Engineer: The target is an ECF-subfamily RNA polymerase sigma-70 factor from Actinomycetota.

Target sequence: MTAFERSDDELVSAARQGDAAAMDALLRRHYDRVHAVCRRIAGSTRDADDAAQEAMIRIVRNLDKFDGRSAFGTWAYRIATNTSLDELRKRKRRPQLHSVPDDDEQHGMPEQADELSHRVVESVADRLAIDDALAELPDDFRIPVVMRDVGDLDYAEIADELGVPVGTVKSRIARGRKMLVERLGNRTPDPERPTPERRDGPPPPRPPDTT

Starting minibinder sequence: MSEEELRRIAERQFRNVVEGAKGSADPFALNVMLKLYLPKLSGLPREDRRRVIDLIREMIERYIEEKRAR

Analyst: Every structure and binding effect here is a computer prediction, not a measurement.

Engineer: With the starting binder as the template, how does P45V fare?

Analyst: It underperforms in silico. Valine removes proline's backbone constraint from a binder loop, which may loosen it. Neither version has a reliable placement on the target, so contacts cannot confirm that.

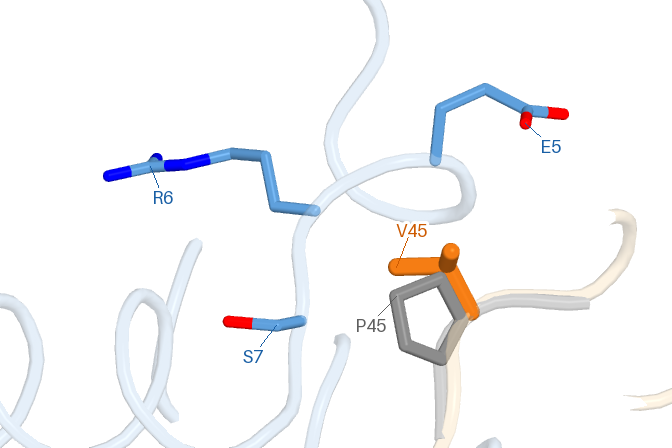
P45V with target E5, R6 and S7, the old binder laid onto the new pose (old side chain gray, new one orange, target residues blue). Each close-up shows one of several predicted models, with close polar atoms joined by dashes; the discussion ignores those that don't recur across predictions.

Engineer: What about K40F, in the binder's second helix?

Analyst: That is a predicted loss. A flexible, positive side chain becomes a bulky aromatic one, but the binding pose remains uncertain, and so does the cause.

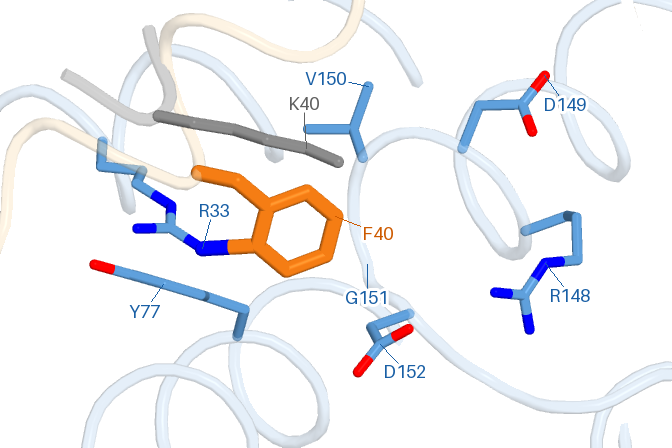
K40F with target residues including R33, V150 and D152.

Engineer: And R57K, in the third helix?

Analyst: It is predicted to be deleterious. Lysine keeps the charge but lacks arginine's broad hydrogen-bonding group. Without a dependable pose for either, I cannot tie the loss to a contact.

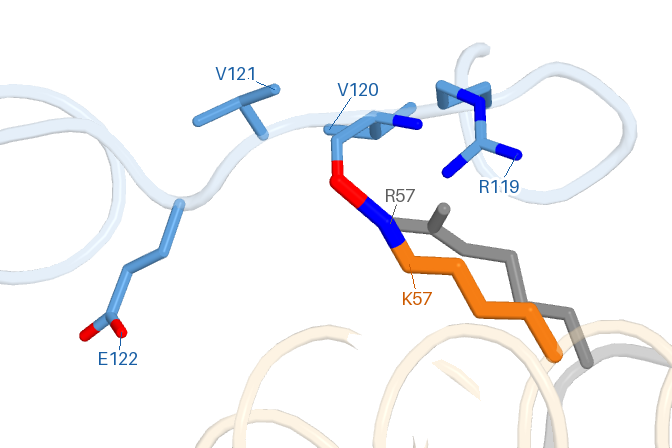
R57K with target R119, V120, V121 and E122.

Engineer: What does V32R do in the second helix?

Analyst: The modelled interface deteriorates. A long, charged side chain may be a poor substitute for a compact hydrophobic one here, although neither binder docks clearly enough to show it.

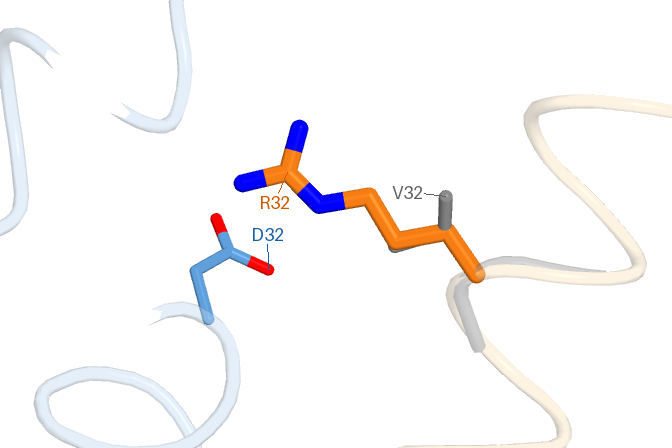
V32R with target D32, the old binder laid onto the new pose.

Engineer: How about L36R, one turn further along?

Analyst: This mutant underperforms the template in silico. It gives up a nonpolar side chain for a positive one, and where it sits on the target stays unresolved.

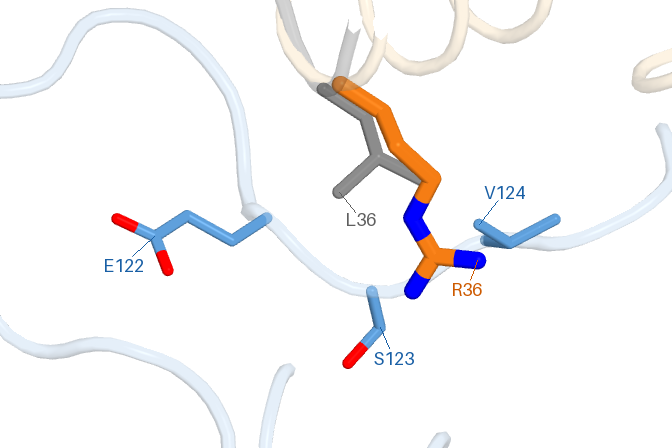
L36R with target E122, S123 and V124, the old binder superimposed on the new pose.

Engineer: And next door, K35H?

Analyst: That is predicted to be about neutral. The template has no trustworthy pose in which to inspect its lysine, while the histidine lies against target V121, D126 and I130. Those contacts bring no clear advantage, so the template keeps K35.

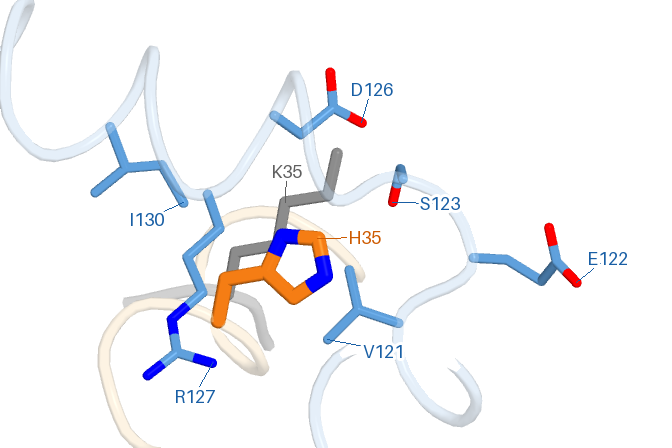
K35H with target residues including V121, D126 and I130.

Engineer: What happens with L36E?

Analyst: It is predicted to destabilize the complex. There are no reliable contacts to compare, but with both charges disfavored, binder position 36 may need a hydrophobic residue.

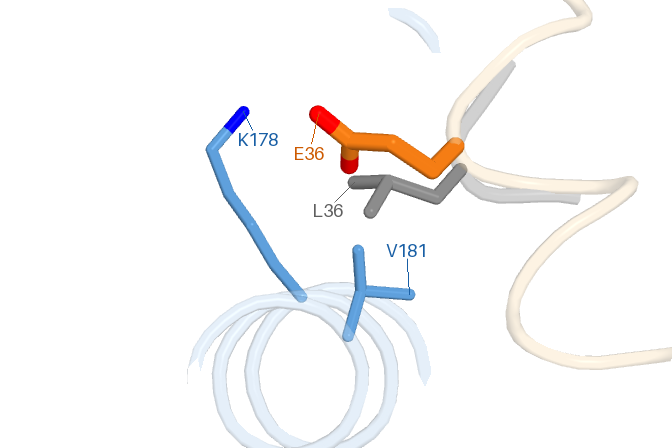
L36E with target K178 and V181, the old binder laid onto the new pose.

Engineer: How does L36V compare with the template?

Analyst: It gives a predicted loss, again without a settled pose, so being hydrophobic seems insufficient. Valine is shorter than leucine and less suited to a helix. Together, the replacements here suggest that leucine's shape and nonpolar character both matter.

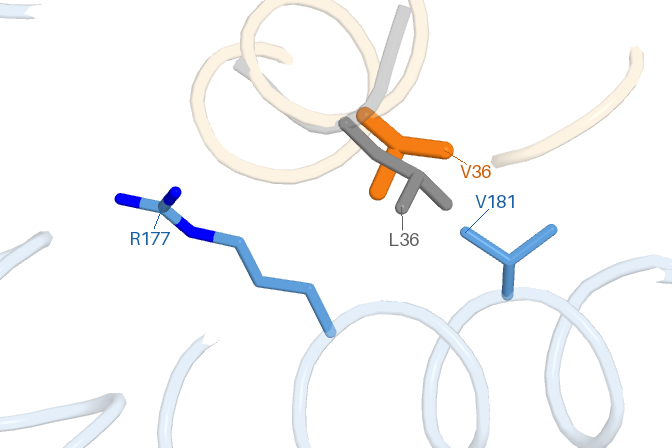
L36V with target R177 and V181, the old binder overlaid on the new pose.

Engineer: What about A29I, early in the second helix?

Analyst: The mutant underperforms in silico. Isoleucine adds branched bulk in place of a small, helix-favoring alanine, but the docking is too uncertain to say whether it crowds the target.

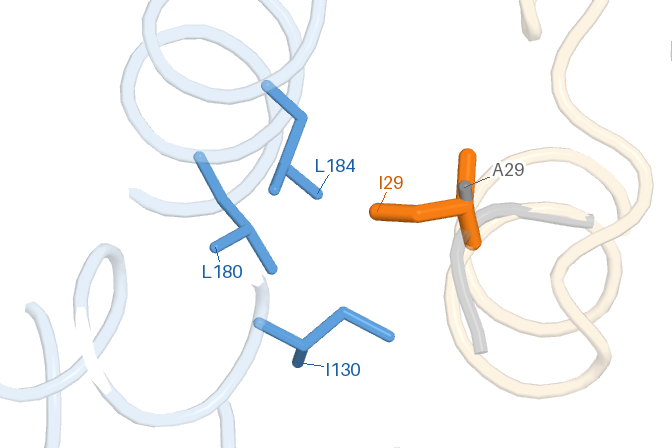
A29I with target I130, L180 and L184, the old binder laid onto the new pose.

Engineer: And E19I, in the first helix?

Analyst: That replacement is predicted to be deleterious. It removes a carboxylate capable of hydrogen bonds and salt bridges, though neither binder is placed firmly enough to identify a lost partner.

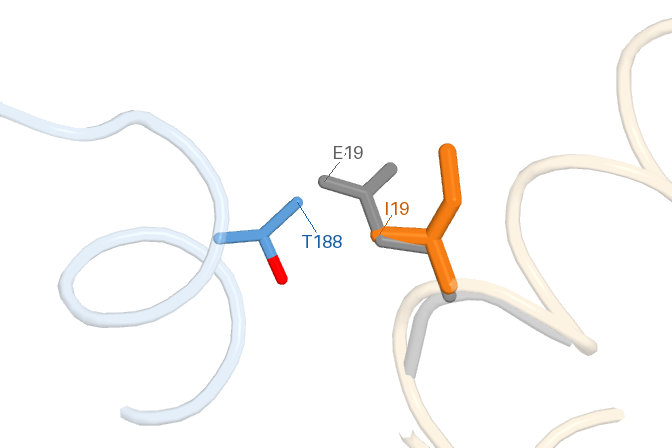
E19I with target T188, the old binder superimposed on the new pose.

Engineer: What does P39K do?

Analyst: The modelled interface deteriorates, and the starting sequence remains the template. Proline may shape the far end of the binder's second helix in a way lysine cannot, but no dependable contacts test that idea.

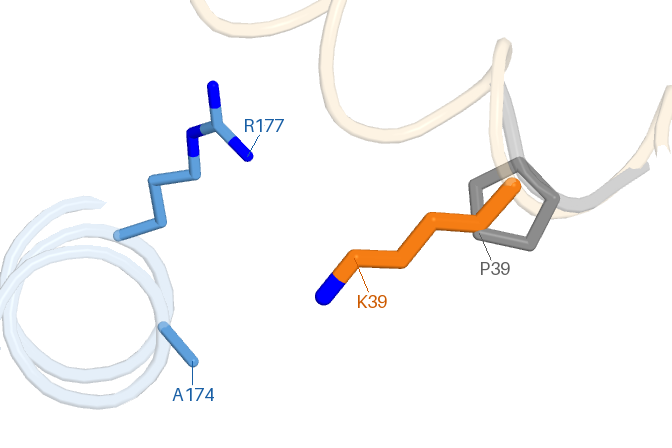
P39K with target A174 and R177, the old binder laid onto the new pose.

Engineer: How about Y37R, in the same helix?

Analyst: It outperforms the template in silico. The tyrosine version has no well-defined placement, whereas the arginine forms salt bridges with target D149 and D152 and a hydrogen bond to the D149 backbone. A long, positive side chain suits this acidic patch and plausibly anchors the binder. This mutant becomes the template.

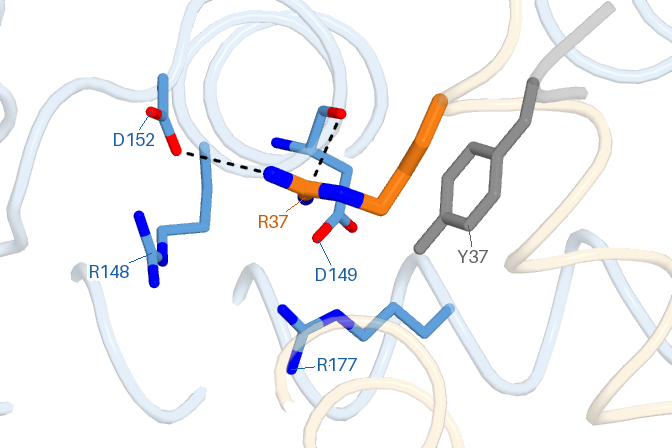
Y37R with target R148, D149, D152 and R177.

Engineer: On that template, what does N31T do?

Analyst: The prediction is essentially unchanged. The asparagine, in the binder's second helix, only grazes target V121, and threonine makes no consistent contact. The position appears peripheral, and the template keeps N31.

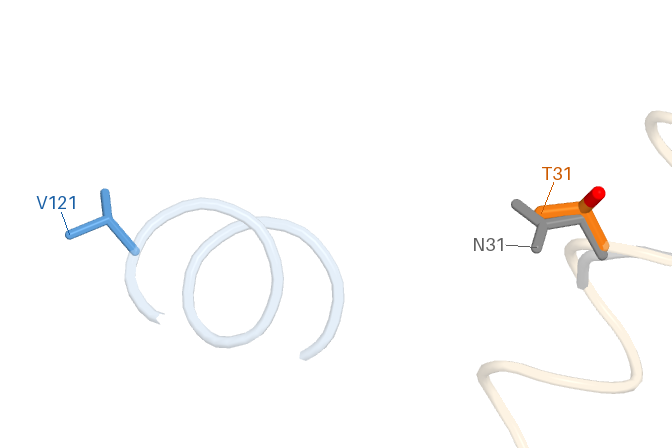
N31T with target V121.

Engineer: And G20W, in the first helix?

Analyst: It is predicted to destabilize the complex. The binder's glycine just brushes target R177, and with tryptophan the pose becomes uncertain. There may be too little room for a large ring system, and glycine stays.

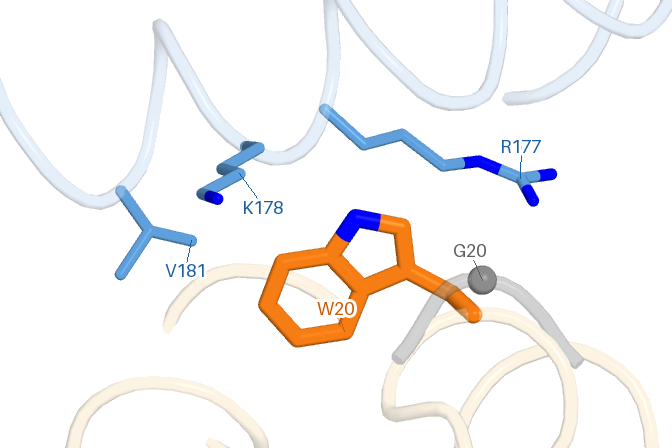
G20W with target R177, K178 and V181.

Engineer: What about K40V?

Analyst: That is a large predicted gain. The lysine rests against target D152 and forms a salt bridge with it. Valine gives that up, and its backbone hydrogen-bonds to target R33 instead.

Binder R37 already pairs with target D152, so the lysine may be dispensable, and a compact, uncharged residue may let the helix settle beside the positive target R33. Phenylalanine's earlier loss fits a size limit, though that mutant lacks R37. The template now carries Y37R/K40V.

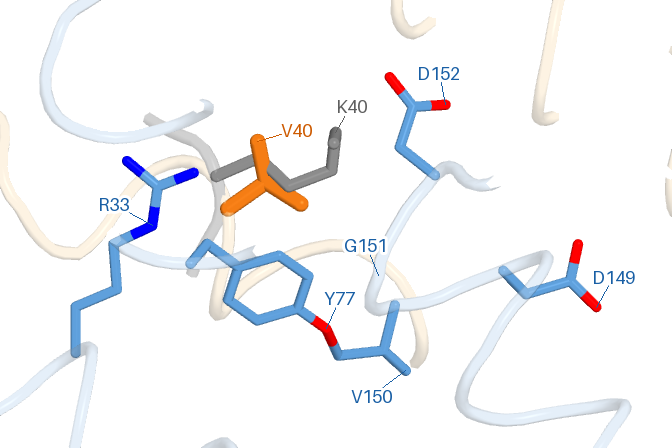
K40V with target residues including R33, V150 and D152.

Engineer: How does G43P fare, in the loop after the second helix?

Analyst: The modelled interface improves. Glycine has only glancing contact with target R29 and R33, while proline nestles against target R29 and H30. Elsewhere, binder V40 gains packing against target V150, and binder P45 against target F4. Proline offers a nonpolar ring and restricts the backbone, so it may hold this whole stretch in a shape that fits. The template becomes Y37R/K40V/G43P.

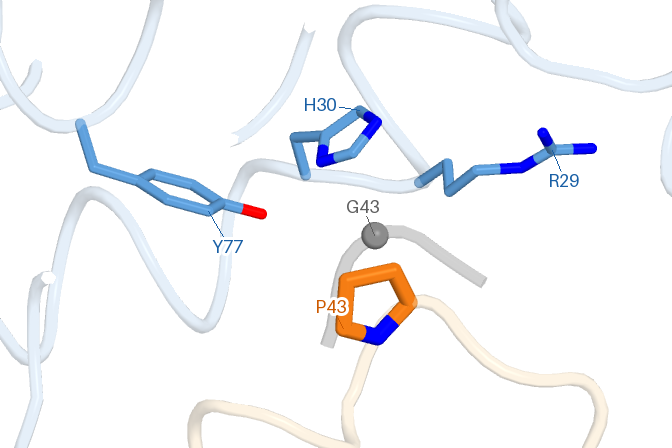
G43P with target R29, H30 and Y77.

Engineer: What happens with R37D?

Analyst: It is predicted to be strongly deleterious. In the template, R37 lies against target D149 and makes salt bridges with D149 and D152, despite the target's positive R148 nearby. With aspartate, no reliable pose remains. The likely reason is that a short, negative side chain both loses those bridges and repels the acidic patch.

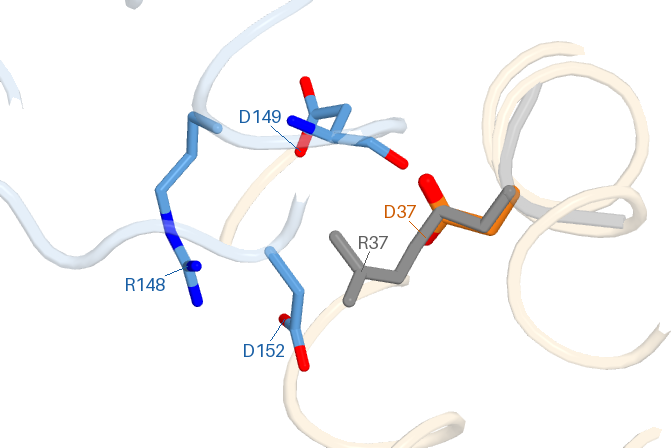
R37D with target R148, D149 and D152, the mutant laid onto the earlier design's pose.

Engineer: And R37N?

Analyst: It underperforms by a wide margin in silico. Arginine's salt bridges disappear, and asparagine scarcely reaches target D149. The pose shifts, with binder E19 gaining a salt bridge to target R148 and binder M33 meeting target D149, but these do not compensate. Since a neutral residue also fares badly, repulsion alone is unlikely to explain the aspartate result. The position seems to need positive charge and reach, and the template keeps R37.

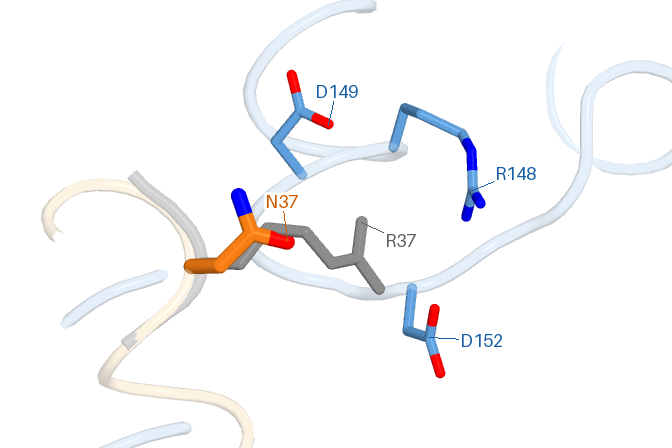
R37N with target R148, D149 and D152.

Engineer: Which design ranks highest overall?

Analyst: Y37R/K40V/G43P, which far outperforms the start in silico and has a confidently modelled interface.

Its sequence is: MSEEELRRIAERQFRNVVEGAKGSADPFALNVMLKLRLPVLSPLPREDRRRVIDLIREMIERYIEEKRAR

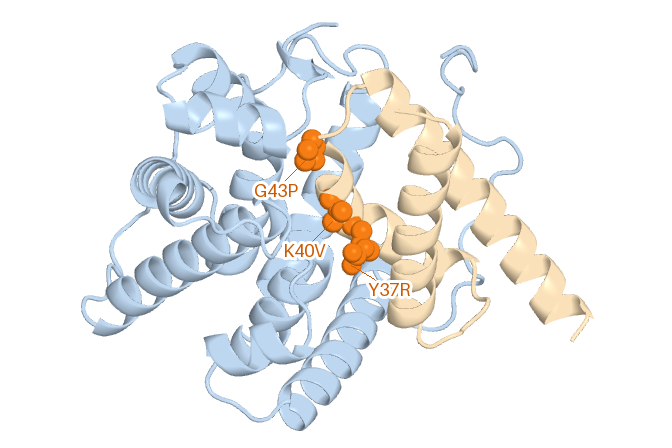
The whole final complex, with the target pale blue, the binder pale orange and the side chains that differ from the start as orange spheres.

Engineer: What does this target want from a binder?

Analyst: The predictions favor arginine at binder position 37, paired with target D149 and D152. They also favor a compact valine at 40, against target R33 and V150, and a loop proline at 43, against target R29 and H30. Nearby, binder P39 meets target A36 and V150, and binder P45 meets target F4.

The binder's second helix supplies a hydrophobic face in the final model. Its F28, A29 and V32 together cover target L180, V181 and L184, its M33 lies against target R177, and its L36 packs against target D149 and L180. Polar contacts add to this: binder R12 with target D152, binder N16 with target R148, binder E19 with target Y155, and binder K35 with target D126. Several of these positions are never varied, so their individual importance is uncertain.

The predictions argue most strongly against aspartate or asparagine at binder position 37, and also against tryptophan at 20. On the weaker evidence of uncertain poses, they disfavor arginine at 32, a charge or valine at 36, isoleucine at 19 or 29, phenylalanine at 40, lysine at 39 or 57, and valine at 45.